# Editing a nanobody against a DNA-binding response regulator

The target is a DNA-binding response regulator from a Verrucomicrobiota bacterium.

Target sequence, possibly a single domain: MCAQAMKAGAVDFLPKPVRSKKLFDCVERALTRSTEQRRHAAEKNTARRLLDLITPREFEVMQLLITGMLNKQVGGALGITEKTVKCHRGHLMQKLGVTSVAELIGLVRKAQVPPPVRSPTKVA

Starting nanobody, numbered sequentially along the chain: DVQLQASGGGSVQAGGSLRLSCVASQNGIFAFSAGWYRQVPGSQRERVALIGFSKAEYAGSVEGRFTISRDNAKNSIYLQMNNLKPEDSAVYYCRALVGQVYWGQGTQVTVSS

Computed backbone of the complex, before any changes:
Amino acid sequence: MCAQAMKAGAVDFLPKPVRSKKLFDCVERALTRSTEQRRHAAEKNTARRLLDLITPREFEVMQLLITGMLNKQVGGALGITEKTVKCHRGHLMQKLGVTSVAELIGLVRKAQVPPPVRSPTKVA
Amino acid sequence: DVQLQASGGGSVQAGGSLRLSCVASQNGIFAFSAGWYRQVPGSQRERVALIGFSKAEYAGSVEGRFTISRDNAKNSIYLQMNNLKPEDSAVYYCRALVGQVYWGQGTQVTVSS
């Protein structure tokens, strides 16, 4: 194990480093992986704090927009007018600091909010 | 298909309290957006409470008296209704948004003077 080998190597005096290249590379990879995990957690938390700013209705509009719906389709699904959808869309994009649906999708992905499940068409 | 089952309705005197529950048949249905609506015969369904990513929003007529909550582990949402008024009498429906809108069958709330 990389961690065990490094601990063992630091226990006693050694006249010169006796560590293999494989051990050193393993430790480097472990440190790199740890740094990447912390970076992703920070990106997630930052994105989630932005999502905390939007209203429940804005969140619903967002969830439908990222599935590819047009404003009119979003309005039909929510039972509100297209004008009202455009208003919510403008407000949520301003609050989130995004200017396109593509940027919105990127933000949602960083937040690790699962995409809306789009069930196959079901016979009702 | 997703099914939502609402319960907890009934009759109560003005000033009383009720707690509505709604359980979804599949996991994750209430994870992001869920809400309660109500309808009196002959009128459109009106939004009562909505919970999104983290915030809740209420109709002005119920703000301060009603509280929506969500328990994702139990796949459920709730509506705590305090200080009930005759005007709150309606069929209450739970609703979820997951790619599309899903409605529960409703539970009757009747508030007598």

All structures and binding effects described here are computed predictions, not laboratory measurements.

## Step 1: Ser33→Gly/Leu50→Val/Gly52→Pro/Phe53→Ala

Binder Ser33 in CDR1 hydrogen-bonds to target Glu60. In CDR2, Leu50 rests on target Pro56 and Glu60, Gly52 grazes target Pro56 and Phe59, and Phe53 lies against target Arg48, Leu51, Asp52, Phe59 and Val113.

The predicted hold on the target becomes far looser. No reliable pose emerges, perhaps because smaller side chains give up packing while proline constrains the loop.

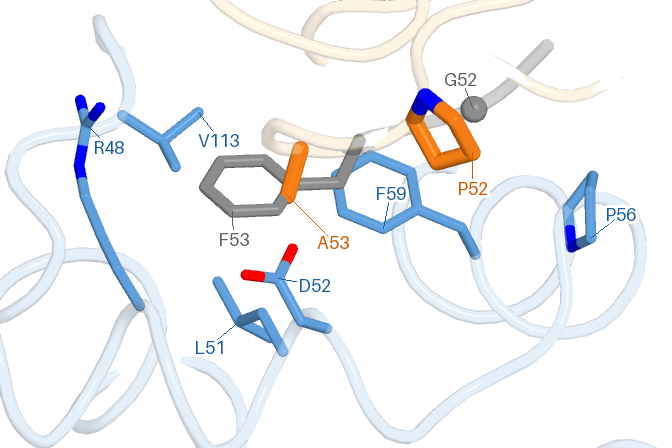
Phe53→Ala and Gly52→Pro are shown with old side chains in gray, new ones in orange, and target residues including Leu51, Pro56 and Phe59 in blue. Throughout, dashed lines are the polar contacts of just the one model drawn; the discussion ignores those that don't recur across predictions.

## Step 2: Gly52→Tyr/Arg95→Glu

Binder Gly52 sits beside target Pro56, while Arg95 in CDR3 forms a salt bridge with target Glu60 near target Arg57.

Edited this way, the nanobody is predicted to bind much less strongly. Its placement is uncertain. The new glutamate probably repels target Glu60, and tyrosine may not fit.

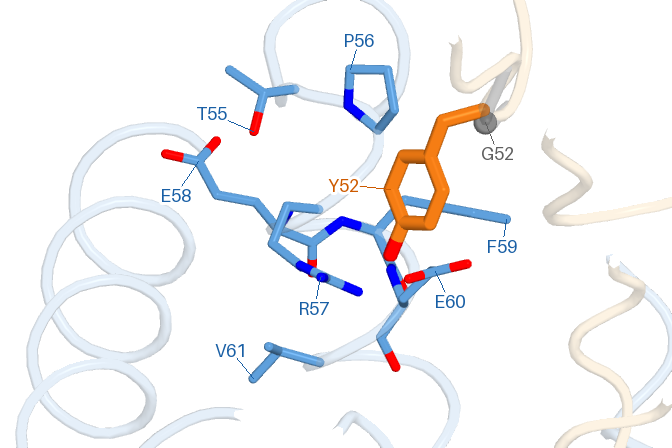
Gly52→Tyr is overlaid on the earlier pose beside target Pro56, Phe59 and Glu60.

## Step 3: Gly52→Met/Val98→Phe

Both binder positions make only light contact, Gly52 with target Pro56 and Phe59, and Val98 in CDR3 with target Pro116 and Val117.

Binding is expected to fall sharply relative to the running best. With no dependable pose, crowding by either larger side chain is only a guess.

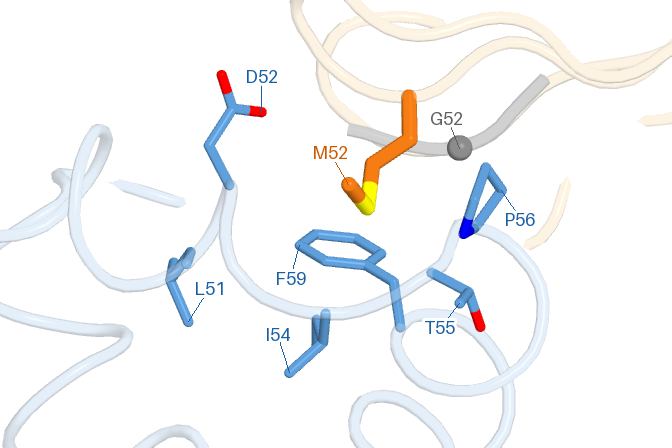
Gly52→Met appears near target Ile54, Pro56 and Phe59.

## Step 4: Ser33→Phe/Phe53→Leu/Gly99→Asn

Binder Ser33 bonds to target Glu60, and binder Phe53 covers the patch around target Leu51. Gly99 in CDR3 skims target Leu64, Met69, Pro116 and Val117.

The computed outcome is strongly negative for binding. The model finds no convincing arrangement, plausibly because a bulky ring replaces a hydrogen-bonding hydroxyl while leucine covers less of the patch.

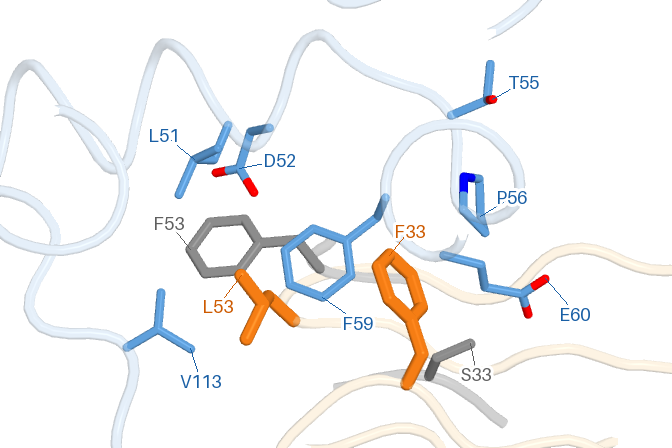
Phe53→Leu and Ser33→Phe are drawn with target Leu51, Phe59 and Glu60.

## Step 5: Phe32→Val/Ser33→Thr/Gly52→Ser

Binder Phe32 in CDR1 leans on target Phe59, Val113 and Pro114. Binder Ser33 and Gly52 face target Glu60 and Pro56, respectively.

The modelled effect is a looser hold. Val32 keeps the same partners and Ser52 presses against target Pro56 and Phe59, but Thr33 hydrogen-bonds to target Gln63 instead of Glu60. Binder Phe53 loses target Asp52, whose backbone now bonds to binder Lys55. The new bonds may not repay the one lost to a charged partner.

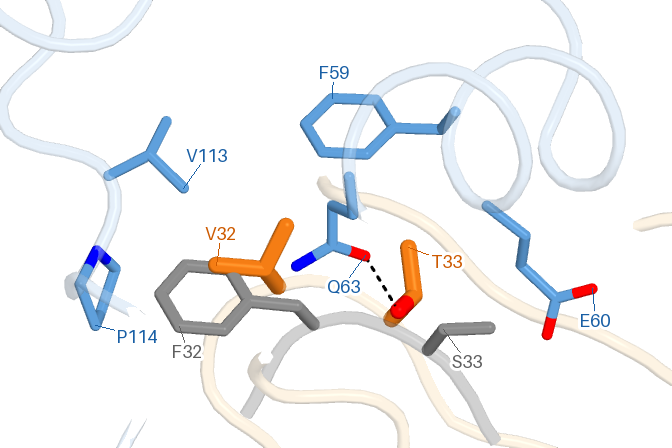
Phe32→Val and Ser33→Thr are shown with target Phe59, Glu60 and Gln63.

## Step 6: Ser33→Asp/Gly52→Arg/Arg95→Ser

Binder Ser33 and Arg95 both engage target Glu60, with binder Gly52 close to the same helix.

With these swaps, the nanobody is predicted to bind far less strongly. No trustworthy pose results. A likely problem is that target Glu60 would face another acid while losing its positive partner.

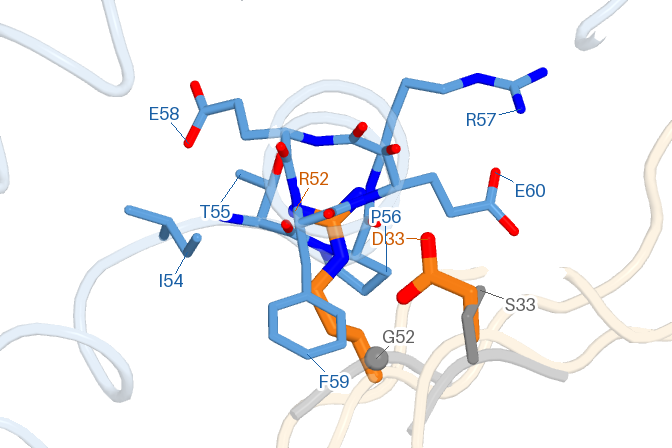
Gly52→Arg and Ser33→Asp are superimposed on the earlier pose near target Pro56, Arg57 and Glu60.

## Step 7: Ile51→Val/Arg95→Asn/Tyr102→His

Ile51 in CDR2 brushes target Pro56, Tyr102 in CDR3 brushes target Ser119, and binder Arg95 supplies the salt bridge.

Expected binding drops well below that of the running best. The complex is not reliably placed, possibly because short, neutral asparagine cannot replace arginine opposite target Glu60.

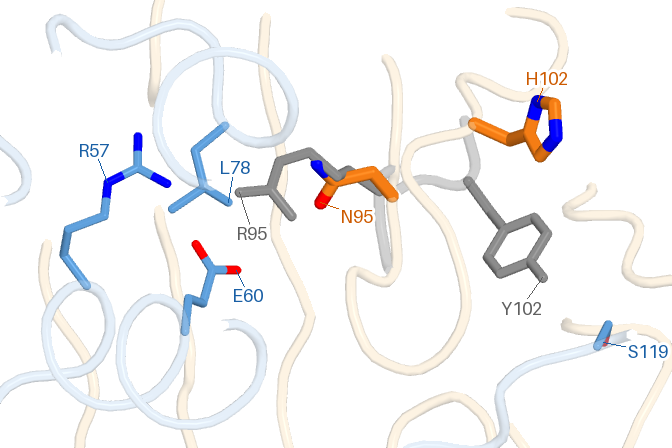
Arg95→Asn and Tyr102→His are laid over the earlier pose with target Arg57, Glu60 and Ser119.

## Step 8: Phe32→Val/Glu57→Asp

The running best is still the starting nanobody. Its Phe32 contacts target Phe59, Val113 and Pro114, and its Glu57 in CDR2 rests on target Pro56.

The computed result is positive for binding, and both swaps carry forward. Val32 now meets target Glu60, Gln63 and Pro116, while Asp57 stays on target Pro56. Binder framework Arg47 is no longer near target Arg57. Either a better CDR1 fit or reduced repulsion could explain the gain.

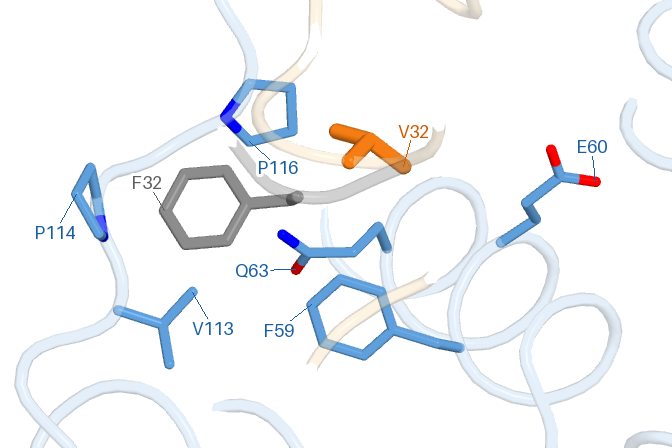
Phe32→Val appears among target Phe59, Glu60, Gln63 and Pro116.

## Step 9: Phe53→Tyr/Val98→Ile

Binder Phe53 occupies the patch around target Leu51 and Phe59. Binder Val98 only just reaches target Val117, Arg118 and Ser119.

The predicted hold is about the same, so neither swap is kept. Tyr53 has the same partners as phenylalanine, and Ile98 merely grazes target Pro116 and Arg118. The extra hydroxyl and carbon seem to add little here.

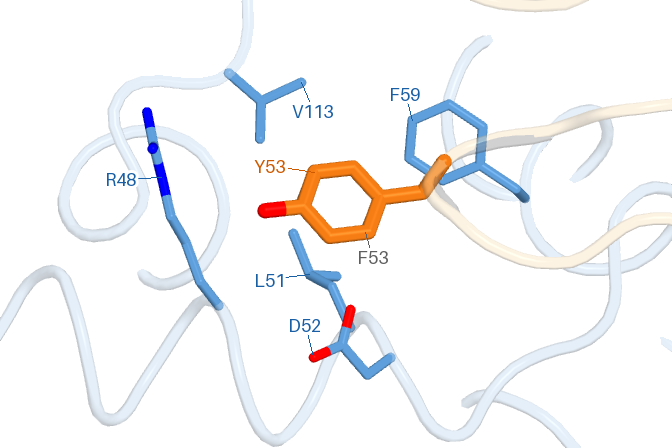
Phe53→Tyr is drawn against target Arg48, Leu51, Asp52, Phe59 and Val113.

## Step 10: Gly28→Tyr/Arg95→Gly

Gly28 in CDR1 lightly touches target Val117, and binder Arg95 pairs with target Glu60.

So edited, the binder is predicted to bind much more weakly. It has no credible pose. Loss of the salt bridge is again a suspect, although the new tyrosine may contribute.

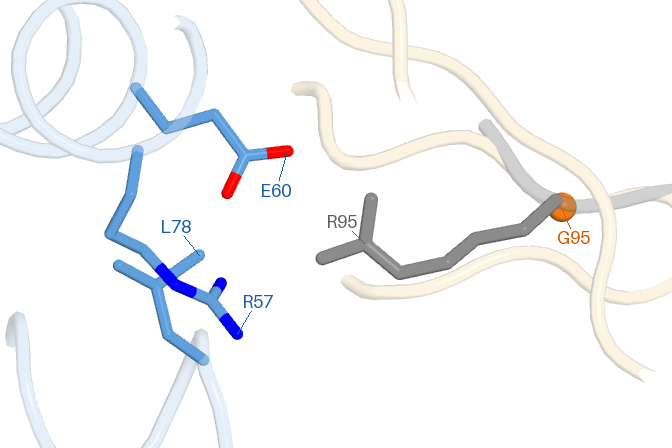
Arg95→Gly is overlaid on the earlier pose beside target Arg57, Glu60 and Leu78.

## Step 11: Phe53→Tyr/Lys55→Arg/Asp57→Glu

In CDR2, Phe53 covers the target's Leu51 patch and Lys55 hydrogen-bonds to the backbone of target Leu53. Binder Lys55 and Asp57 both touch target Pro56.

Binding is expected to increase, making this the running best. Tyr53 keeps the patch except for target Arg48, Arg55 lies against target Asp52, and Glu57 adds target Thr55. However, the backbone bond disappears and binder Arg47 again approaches target Arg57, so the contacts do not clearly explain the gain.

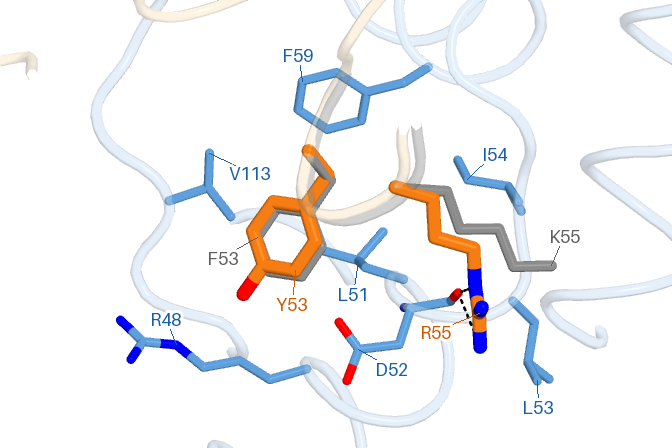
Phe53→Tyr and Lys55→Arg are shown with target Leu51, Asp52, Leu53 and Phe59.

## Step 12: Gly52→Tyr/Glu57→Phe/Arg95→Gln

Binder Gly52 and Glu57 both border target Pro56, and binder Arg95 offsets the charge of target Glu60.

Against the running best, the computed outcome is heavily negative for binding. The pose is unresolved. Two added rings may crowd the helix, and glutamine cannot form a salt bridge.

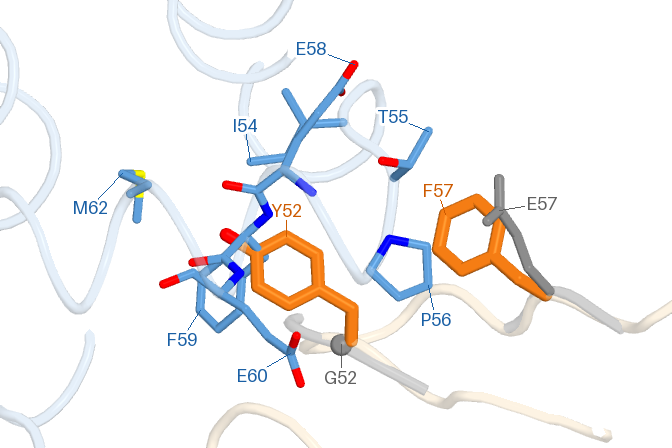
Gly52→Tyr and Glu57→Phe are placed on the earlier pose near target Thr55, Pro56 and Phe59.

## Step 13: Ser33→Ala/Ile51→Leu/Tyr53→His/Ser54→Asp

Binder Ser33 and Ser54 hydrogen-bond to target Glu60 and Asp52, respectively. Binder Ile51 skims target Pro56, and binder Tyr53 covers the target's Leu51 patch.

The modelled grip is far looser, with no reliable placement. Both serine hydroxyls are gone, and Asp54 probably repels target Asp52.

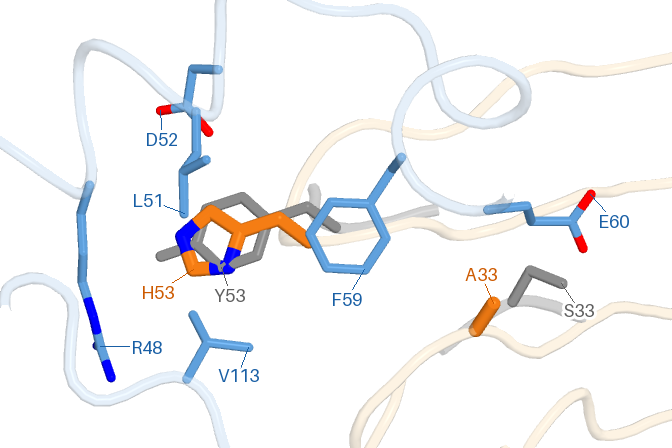
Tyr53→His and Ser33→Ala appear with target Leu51, Asp52, Phe59 and Glu60.

## Step 14: Ala31→Gly/Glu57→Asp/Val98→Ile/Tyr102→Lys

Ala31 in CDR1 grazes target Phe59, and binder Glu57 touches target Thr55 and Pro56. In this running best, binder Val98 and Tyr102 rest on target Val117 and Pro120, respectively, and both hydrogen-bond to target Ser119.

This variant is predicted to bind more strongly, and all four swaps are kept. Ile98 adds a backbone-to-backbone bond with target Ser119, and binder Val101 gains one with target Ala77. Gly31 remains peripheral, while Lys102 has no steady partner. Asp57 leaves target Thr55 to binder Arg55, and binder Arg47 is again clear of target Arg57. Better seating of the CDR3 backbone may outweigh the lost tyrosine contacts.

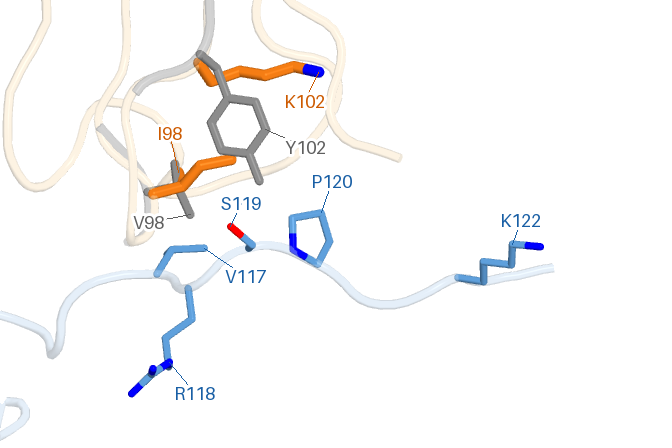
Val98→Ile and Tyr102→Lys are drawn beside target Val117, Ser119 and Pro120.

## Step 15: Val32→Phe/Tyr53→Trp/Ile98→Val

Binder Val32 nestles among target Phe59, Glu60, Gln63 and Pro116. Binder Tyr53 covers the target's Leu51 patch, and binder Ile98 holds target Val117 and Ser119.

Binding is expected to decrease greatly relative to the running best. Trp53 gains hydrogen bonds to target Asp52 and the target's Arg48 backbone, but Phe32 shifts toward target Val113 and Pro114, and Val98 makes only faint contact. Binder Leu97 and Val101 lose target Leu78 and Ala77, respectively. Loosening CDR3 apparently costs more than the new bonds provide.

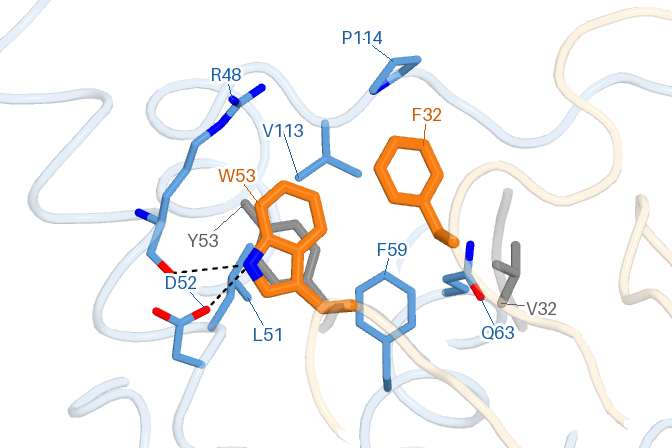
Tyr53→Trp and Val32→Phe are shown with target Arg48, Asp52, Phe59 and Gln63.

## Step 16: Gly31→Ala/Val32→Tyr/Tyr53→Phe/Ile98→Val

Binder Gly31, Val32 and Tyr53 all border target Phe59, while binder Ile98 bonds through its backbone to target Ser119.

The computed effect on binding is strongly negative, so the running best stands. Tyr32 bonds to the backbone of target Pro115 but leaves target Phe59 and Glu60. Phe53 keeps the patch, and Ala31 stays marginal. The CDR3 bonds to target Ser119 and Ala77 vanish again, suggesting that a ring at binder position 32, valine at 98, or both unsettle that loop.

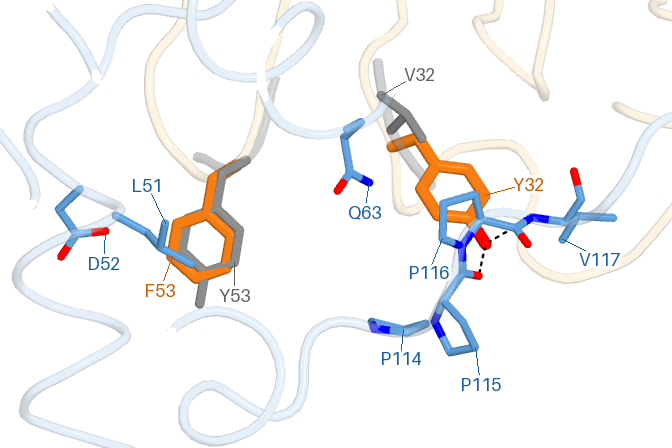
Tyr53→Phe and Val32→Tyr appear near target Leu51, Gln63, Pro115 and Pro116.

## What this target wants from a binder

The best design overall comes from step 14: DVQLQASGGGSVQAGGSLRLSCVASQNGIFGVSAGWYRQVPGSQRERVALIGYSRADYAGSVEGRFTISRDNAKNSIYLQMNNLKPEDSAVYYCRALIGQVKWGQGTQVTVSS

It carries Ala31→Gly/Phe32→Val/Phe53→Tyr/Lys55→Arg/Glu57→Asp/Val98→Ile/Tyr102→Lys. Its interface is confidently modelled, and it is predicted to bind far better than the start.

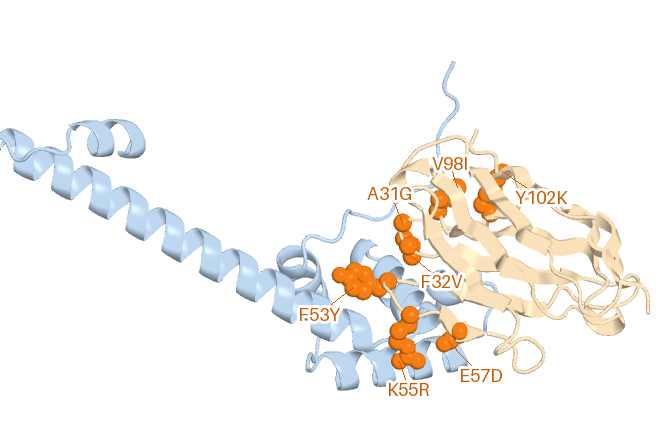
The final complex shows the target in pale blue and the binder in pale orange, with side chains that differ from the start as orange spheres.

No step tests a swap alone, so preferences at individual positions are inferences. The predictions favor serving target Glu60 with a small hydroxyl at binder position 33 and arginine at 95. They also favor keeping binder Gly52 beside the helix, Ser54 opposite target Asp52, and Leu97 against target Leu64 and Leu78.

The largely hydrophobic patch of target Leu51, Phe59 and Val113 suits tyrosine or phenylalanine at binder position 53. Position 55 takes a long basic side chain, and 57 accepts either acid. Compact Val32 and branched Ile98 together accompany the best modelled fit, in which the CDR3 backbone bonds to target Ser119 and Ala77.

The predictions disfavor designs that enlarge binder Gly52, replace binder Ser33 or Arg95, or point acids at target Asp52 or Glu60. They also disfavor gaining hydrogen bonds through larger rings when the CDR3 backbone contacts are lost in exchange.